Reading the interface of a minibinder for a phosphopantetheinyl transferase domain

The target is a Pseudidiomarina protein containing a 4'-phosphopantetheinyl transferase N-terminal domain. Its site combines arginine-rich loops, exposed helices and a leucine-rich stretch.

Target sequence: MMTFTTDLQTLLPQLSPWLSETEAAHALTYQHPARQQQYQGGRALLRQLVCETHGYAPEQVHIRRQPNGAPLLQIAGVSWFCSISHTANAVAVAASPTQPLGIDIEQLKPRRRQDAIIKQYQNGFFVDIGPNDLEGFYQRWTLAEAVTKLEQGLLLKTLRRDPSNYLKKAEFQHQDHCLTCLYRP

The binder has 67 residues and three helices.

Starting binder: DMEEAKDLYNFFLMKLDAFLDNAEKKINAKDYAKEFKKFLKKYGSYLSDFDIWQAKQIIEYLEDLEK

The two are predicted to dock like this:
């Protein structure tokens, strides 16, 4: 199960009931308000998602931090798979009781180094993606990030691989954002 | 700027990958580790916890090449 917002600032006041006291305190350790909001939004939205979808009480949902900075989700004493991604004013979250997963959200925005990345990995993850292909770039980029999170790997190694094993996934574009959610069977 | 920070992080990853693939002496591992540390000092507060962790792993790897 997954959800997202592309307008975190508008949503965030409604999310405050889904943020634990510990999480509210931890958010203040980030230097920048935008980063604080992303932390708050990710944790609150994930708790809201699992509570509303499966009927858990908020106090049954514990979201901790792994050594690699990834979230660790425990619900009523049972470990769940989860992933959180954020970019600018957008946040995407996913959880599964049974399937490892990875999620990534990016704004469809031209980047200076986009074509250099495509050329560098033309024989890997950017096979069949031409220069100036904004949508194709973010399709492969969000997929690479999601694979990296799913496998707990390194993005550089993912980008060298054949993307064909991953192209049959939940992937969609929403307005000016690209989102990829990848589950391991 | 969070978007600039992400773009520069991806560029540093791409440069590192080219360095490791070619084993070129023109890109000194110690100098690259220093540049990556400077990047993290300036922009790290904008990055995700996962990106920061990956960057630290890369820096450690580069520094170990000197041993």
């Amino acid at each position: 199960m997954m959800t997202f917002t592309t307008d975190l600032q508008t949503l965030l006041p409604q999310l405050s009931p889904w943020l634990s006291e510990t999480e509210a305190a931890h958010a203040l350790t980030y230097q920048h308000p935008a980063r604080q909001q992303q932390y708050q939004g990710g944790r609150a939205l994930l708790r809201q998602l699992v509570c509303e979808t499966h009927g858990y009480a908020p106090e049954q949902v514990h979201i901790r931090r792994q050594p690699n900075g990834a979230p660790l989700l425990q619900i009523a004493g049972v470990s769940w798979f989860c992933s959180i991604s954020h970019t600018a004013n957008a946040v995407a979250v996913a959880a599964s009781p049974t399937q490892p997963l990875g999620i990534d959200i990016e704004q469809l925005k031209p980047r200076r180094r986009q074509d250099a990345i495509i050329k560098q990995y033309q024989n890997g993850f950017f096979v069949d993606i031409g220069p100036n292909d904004l949508e194709g770039f973010y399709q492969r980029w969000t997929l690479a990030e999601a694979v990296t999170k799913l496998e707990q790997g390194l993005l550089l190694k993912t980008l060298r691989r054949d993307p064909s094993n991953y192209l049959k996934k939940a992937e969609f574009q929403h307005q000016d954002h690209c989102l990829t959610c990848l589950y391991r069977p | 700027d969070m978007e600039e920070a992400k773009d520069l992080y991806n560029f540093f990853l791409m440069k590192l990958d080219a360095f490791l693939d070619n084993a070129e002496k023109k890109i000194n591992a110690k100098d690259y580790a220093k540049e990556f540390k400077k990047f993290l000092k300036k922009y790290g507060s904008y990055l995700s916890d996962f990106d920061i962790w990956q960057a630290k792993q890369i820096i450690e790897y580069l520094e170990d090449l000197e041993k």

Every structure and binding effect here is computed, not measured. Each mutant is built from and compared with the template, the best design so far.

Q: Would the L47A, Q54Y mutant bind more weakly than the template, or more strongly?

A: More weakly, the prediction says. In the template, the backbone of loop residue L47 hydrogen-bonds to target R35, and Q54 in helix 3 to the backbone of target G153. Tyrosine may be too bulky there, but the mutant cannot be placed reliably.

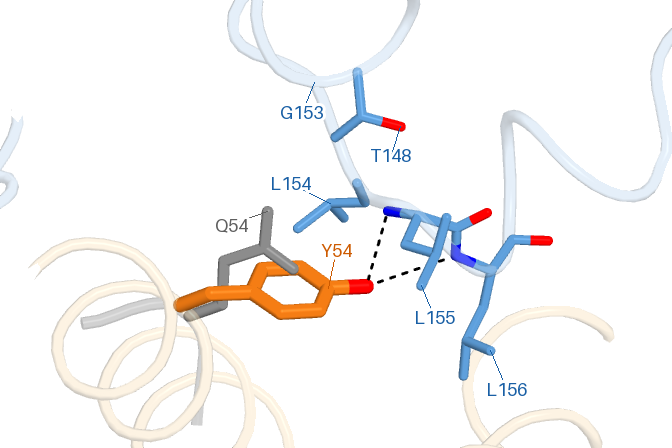
Q54Y near target G153 and L154, with the old side chain gray, the new one orange and target residues blue. Only one of the repeated predictions is pictured each time, with dashes for its possible hydrogen bonds; some don't hold up in repeat predictions, and the text doesn't count them.

Q: Would ordering S45V with D49N give me a better binder?

A: No, a predicted equivalent. In helix 2, valine loses serine's hydrogen bond to target H32. In helix 3, neutral N49 forfeits salt bridges with target R35 and R65. A new hydrogen bond from binder Q54 to target L155's backbone may compensate.

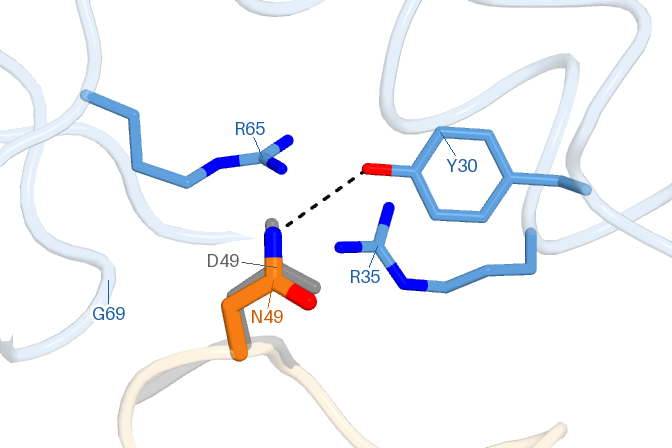
D49N among target Y30, R35, R65 and G69.

Q: Do E3K, K6E and Q54M improve the binder?

A: No, it is predicted to be worse. The helix 1 swaps reverse charges that paired with target K109 and E145, and methionine lacks Q54's hydrogen-bonding amide. With no trustworthy model of the complex, the cause stays open.

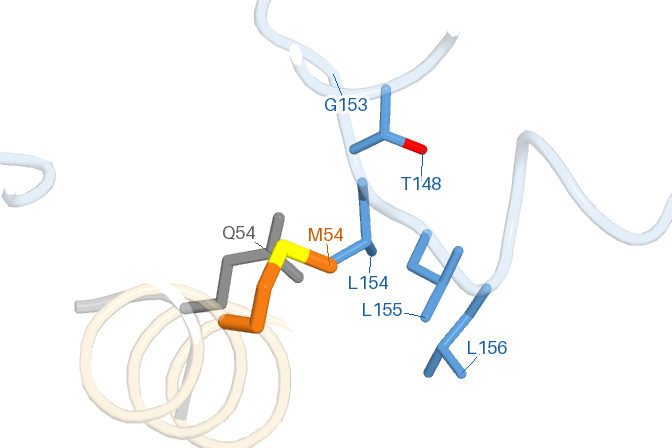
Q54M near target G153, L154 and L155.

Q: Is M14L with D49K affinity-enhancing, affinity-reducing or neutral?

A: Neutral, as computed. In helix 1, leucine keeps methionine's contact with target I117 and Q120. K49 loses the salt bridges but still rests against target R65 and G69, suggesting that this template can spare the acid.

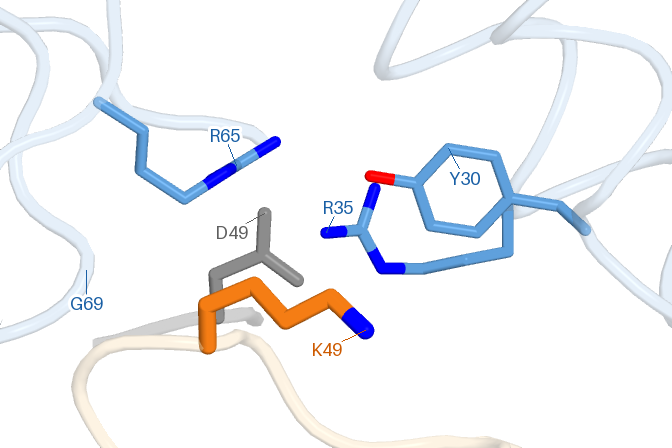
D49K among target Y30, R35, R65 and G69.

Q: What do E3K and D7S do to target engagement?

A: Probably nothing, by the prediction. Position 3 loses its salt bridge with target K109, and the shorter S7 only grazes target R111. Neither helix 1 contact seems essential here, which points toward K6E or Q54M in the third mutant.

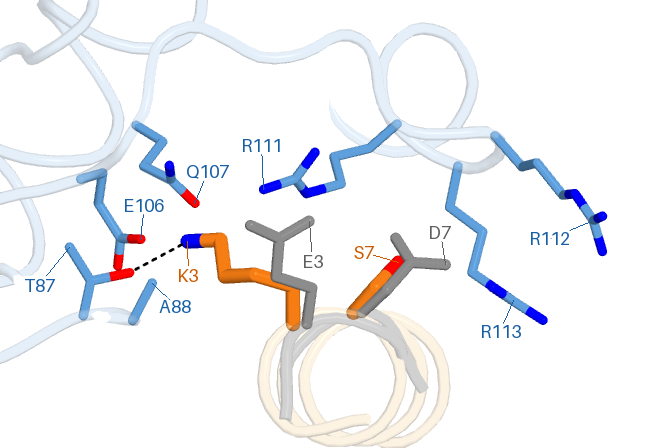
E3K and D7S near target Q107, R111 and R113.

Q: Would the N10D, D17T mutant bind more weakly or more strongly?

A: More strongly, in the model, and it becomes the template. Position 10 in helix 1 trades contact with target W141 for a salt bridge with R111. T17 gives up aspartate's bridge to target R160 but keeps the hydrogen bond to Y121. The binder shifts, and its D7 now engages target R112 and R113. Acids plausibly suit this arginine-rich loop, though neither swap is tested alone.

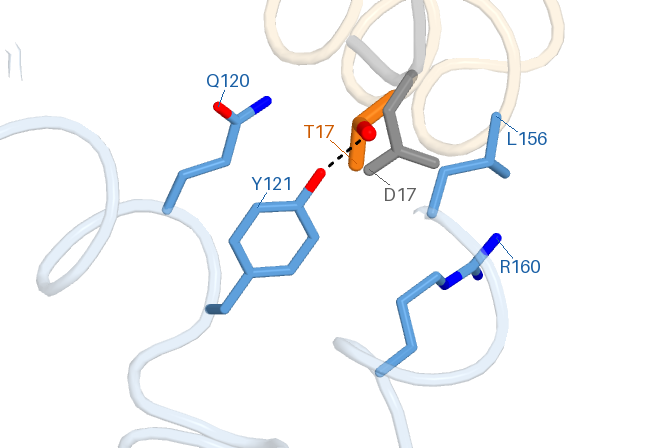
D17T near target Q120, Y121 and R160.

Q: Would ordering M14S with T17R give me a better binder?

A: No, a worse one is predicted. M14 spans target R113, A116, I117 and Q120, while little serine reaches only I117. R17 loses the hydrogen bond to target Y121 and brings positive charge near R160. Both changes look unfavorable.

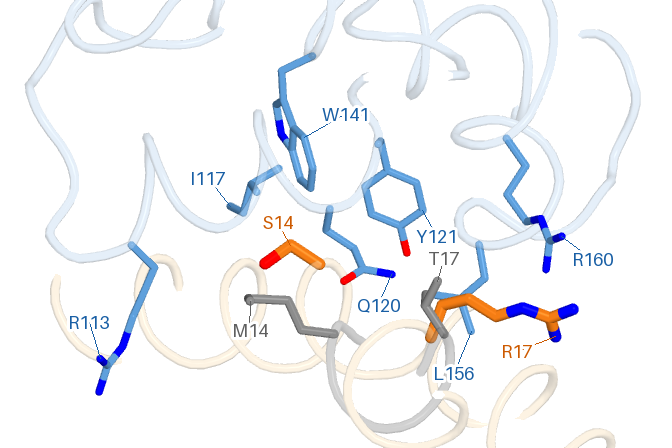
T17R and M14S near target I117, Y121 and R160.

Q: Do F11Y and L13W improve the binder?

A: No, it is computed to be worse. These helix 1 positions keep their respective target partners, R113 and L156, but binder D7 and L16 lose contacts. Tryptophan's bulk may unsettle the helix.

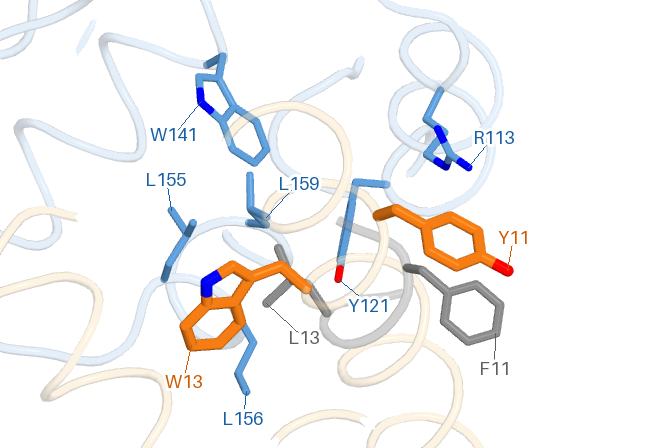
L13W and F11Y near target R113 and L156.

Q: Is the M2E, F11Y, A33L mutant affinity-enhancing, affinity-reducing or neutral?

A: Affinity-enhancing, by prediction, so all three swaps enter the template. Y11 lies against target R113 as phenylalanine did, while E2 in helix 1 and L33 in helix 2 make no lasting target contact. The contacts do not explain the gain, but L13W now looks the likelier culprit in the previous mutant.

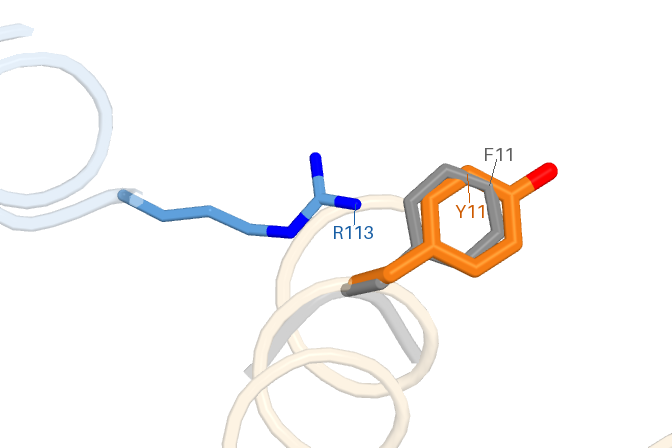
F11Y beside target R113.

Q: What do Y46Q, Q54L and Q57M do to engagement?

A: Predicted engagement is far weaker, with no dependable binding arrangement. Y46 in helix 2 leaned on target H32, and Q57 in helix 3 on L154. Leucine cannot reproduce Q54's hydrogen bonds to the backbone of target G153 and L155, a plausible part of the loss.

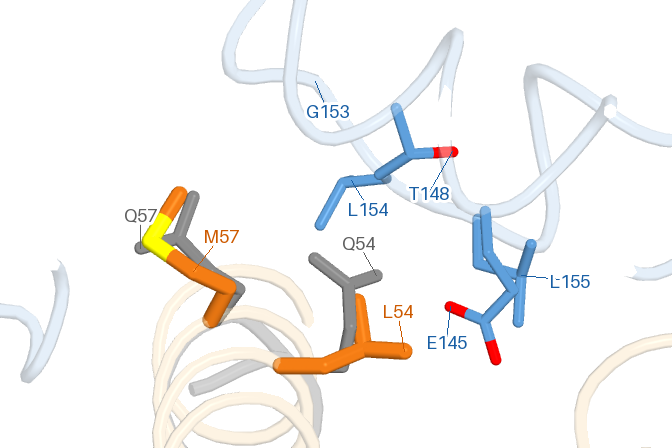
Q54L and Q57M near target G153, L154 and L155.

Q: Would the D10E, M14V, L16F mutant bind more weakly or more strongly?

A: More weakly, the model suggests. Within helix 1, E10 preserves the salt bridge with target R111, and F16 the contact with L156. Short, branched valine only brushes the patch methionine covered, making it the likeliest cause.

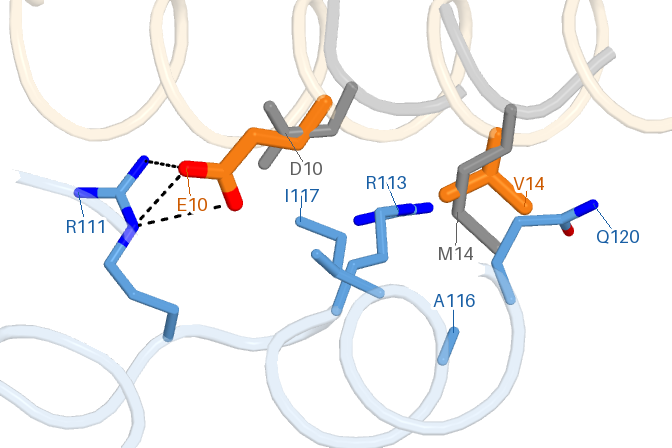
M14V and D10E near target R111, A116, I117 and Q120.

Q: Would ordering D7S with T17H give me a better binder?

A: No, expect a worse one. H17 hydrogen-bonds to target R160 as well as Y121, but S7 loses aspartate's salt bridges with target R112 and R113. D7S was tolerated before those bridges formed, so its cost may depend on how the binder sits.

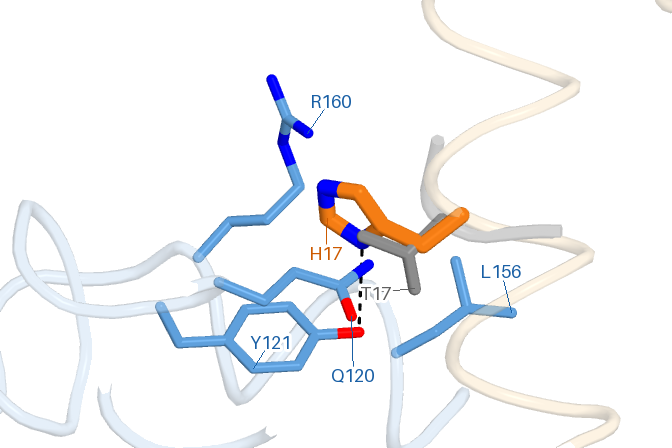
T17H near target Q120, Y121 and R160.

Q: Do T17V and K56N improve the binder?

A: No, it is modelled as worse. Valine matches threonine's shape but lacks the hydroxyl that bonds to target Y121, and binder M14 loses contact with target Q120. K56 in helix 3 only skimmed target P67, so the missing hydroxyl seems more important.

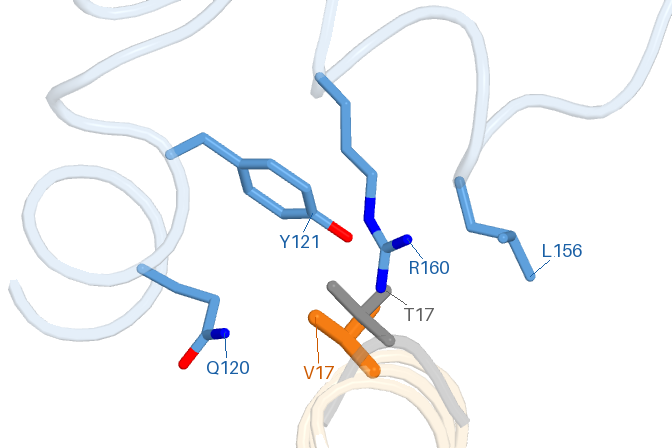
T17V near target Q120 and Y121.

Q: Is S48Y with D49T affinity-enhancing, affinity-reducing or neutral?

A: Strongly affinity-reducing, as computed. In the loop before helix 3, Y48 gains hydrogen bonds to target Q38 and H86, while T49 loses the arginine salt bridges. Since an earlier template tolerated losing that acid, the large ring may be to blame, as helix 1 also loses contacts.

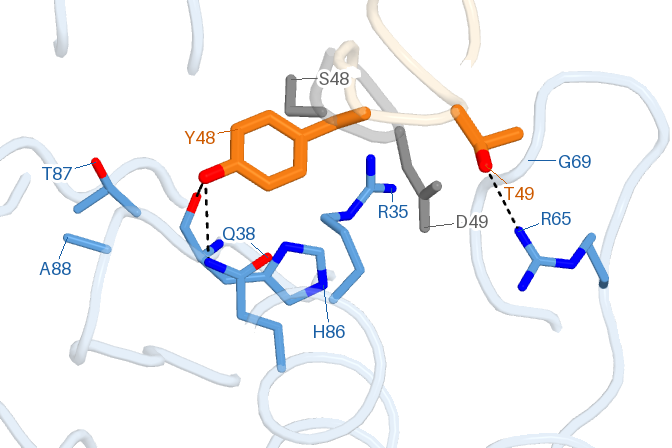
D49T and S48Y near target R35, Q38, R65 and H86.

Q: What do D7F and Y46Q do to engagement?

A: It is predicted to fall sharply. Q46 still touches target H32, but F7 abandons R112 and R113 for R111 and W141. The binder shifts, and its D10 loses its salt bridge. An uncharged ring seems ill suited to this loop, though Y46Q may contribute.

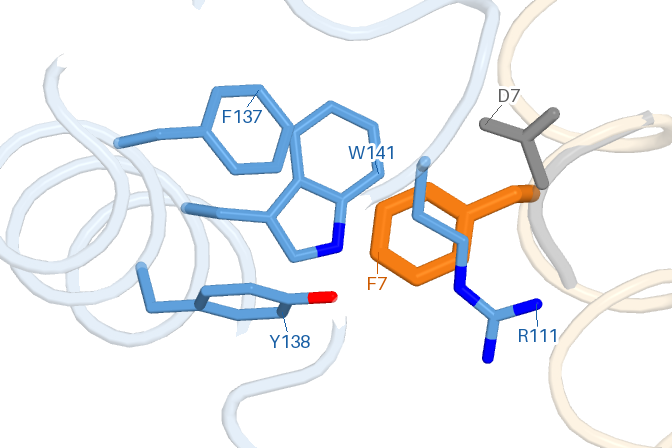
D7F near target R111 and W141, with the old binder overlaid on the new pose.

Q: Would the M14R, S45A mutant bind more weakly or more strongly?

A: More weakly, by prediction. Arginine keeps much of methionine's contact but puts positive charge beside target R113, a likely penalty. A45 also loses serine's hydrogen bonds to target Q31 and H32.

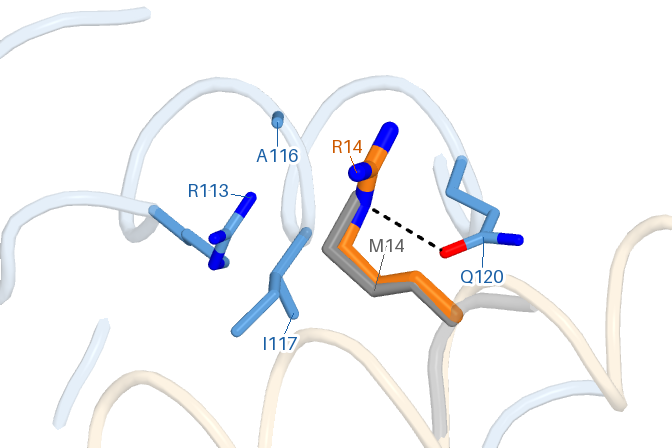
M14R near target R113, A116, I117 and Q120.

Q: Would ordering K6F, M14E and L16Y give me a better binder?

A: No, a far worse one is expected, and its placement is uncertain. K6 only grazed the target, and L16 rested on target L156. Putting a charge on M14's partly hydrophobic patch may hurt, but the three effects cannot be separated.

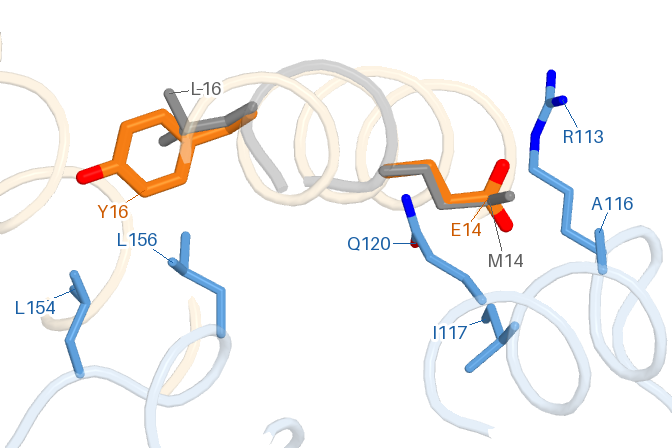
M14E and L16Y near target I117, Q120 and L156, with the mutant overlaid on the earlier design's pose.

Q: Do N22G and S45G improve the binder?

A: Yes, in the prediction, and both are kept. Loop position 22 has no steady target contact before or after, and G45 loses the hydrogen bonds to target Q31 and H32. Meanwhile, binder E2 gains hydrogen bonds to target Q38 and A88, and K6 to T87. Glycine's flexibility may let the helices settle differently.

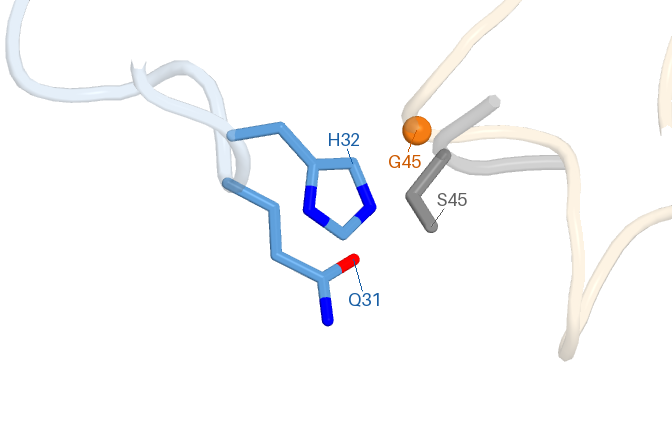
S45G beside target Q31 and H32.

This last mutant is the best overall. It carries M2E, N10D, F11Y, D17T, N22G, A33L and S45G, and is predicted to bind far better than the start, with a confidently modelled interface.

Final binder: DEEEAKDLYDYFLMKLTAFLDGAEKKINAKDYLKEFKKFLKKYGGYLSDFDIWQAKQIIEYLEDLEK

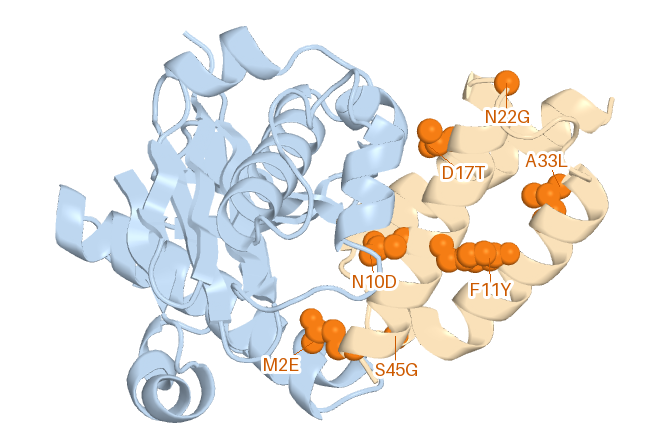
The final complex, with the target pale blue, the binder pale orange and side chains that differ from the start as orange spheres.

For this target, the predictions favor acids at binder positions 7 and 10, facing target R111 to R113. They favor methionine at 14 over target A116 and I117, with leucine tolerated early on, and a small hydrogen-bonding residue such as threonine at 17 for target Y121. In helix 3, they favor keeping Q54 against the target backbone near L155, alongside the untested aromatics F50 and W53. Binder D49 pairs with target R35 and R65 but appears more replaceable, and position 45 needs no side chain.

The predictions discourage small or charged residues at 14, arginine or valine at 17, and large rings at 7, 13, 48 and 54. Because the swaps come in groups, each preference remains an inference.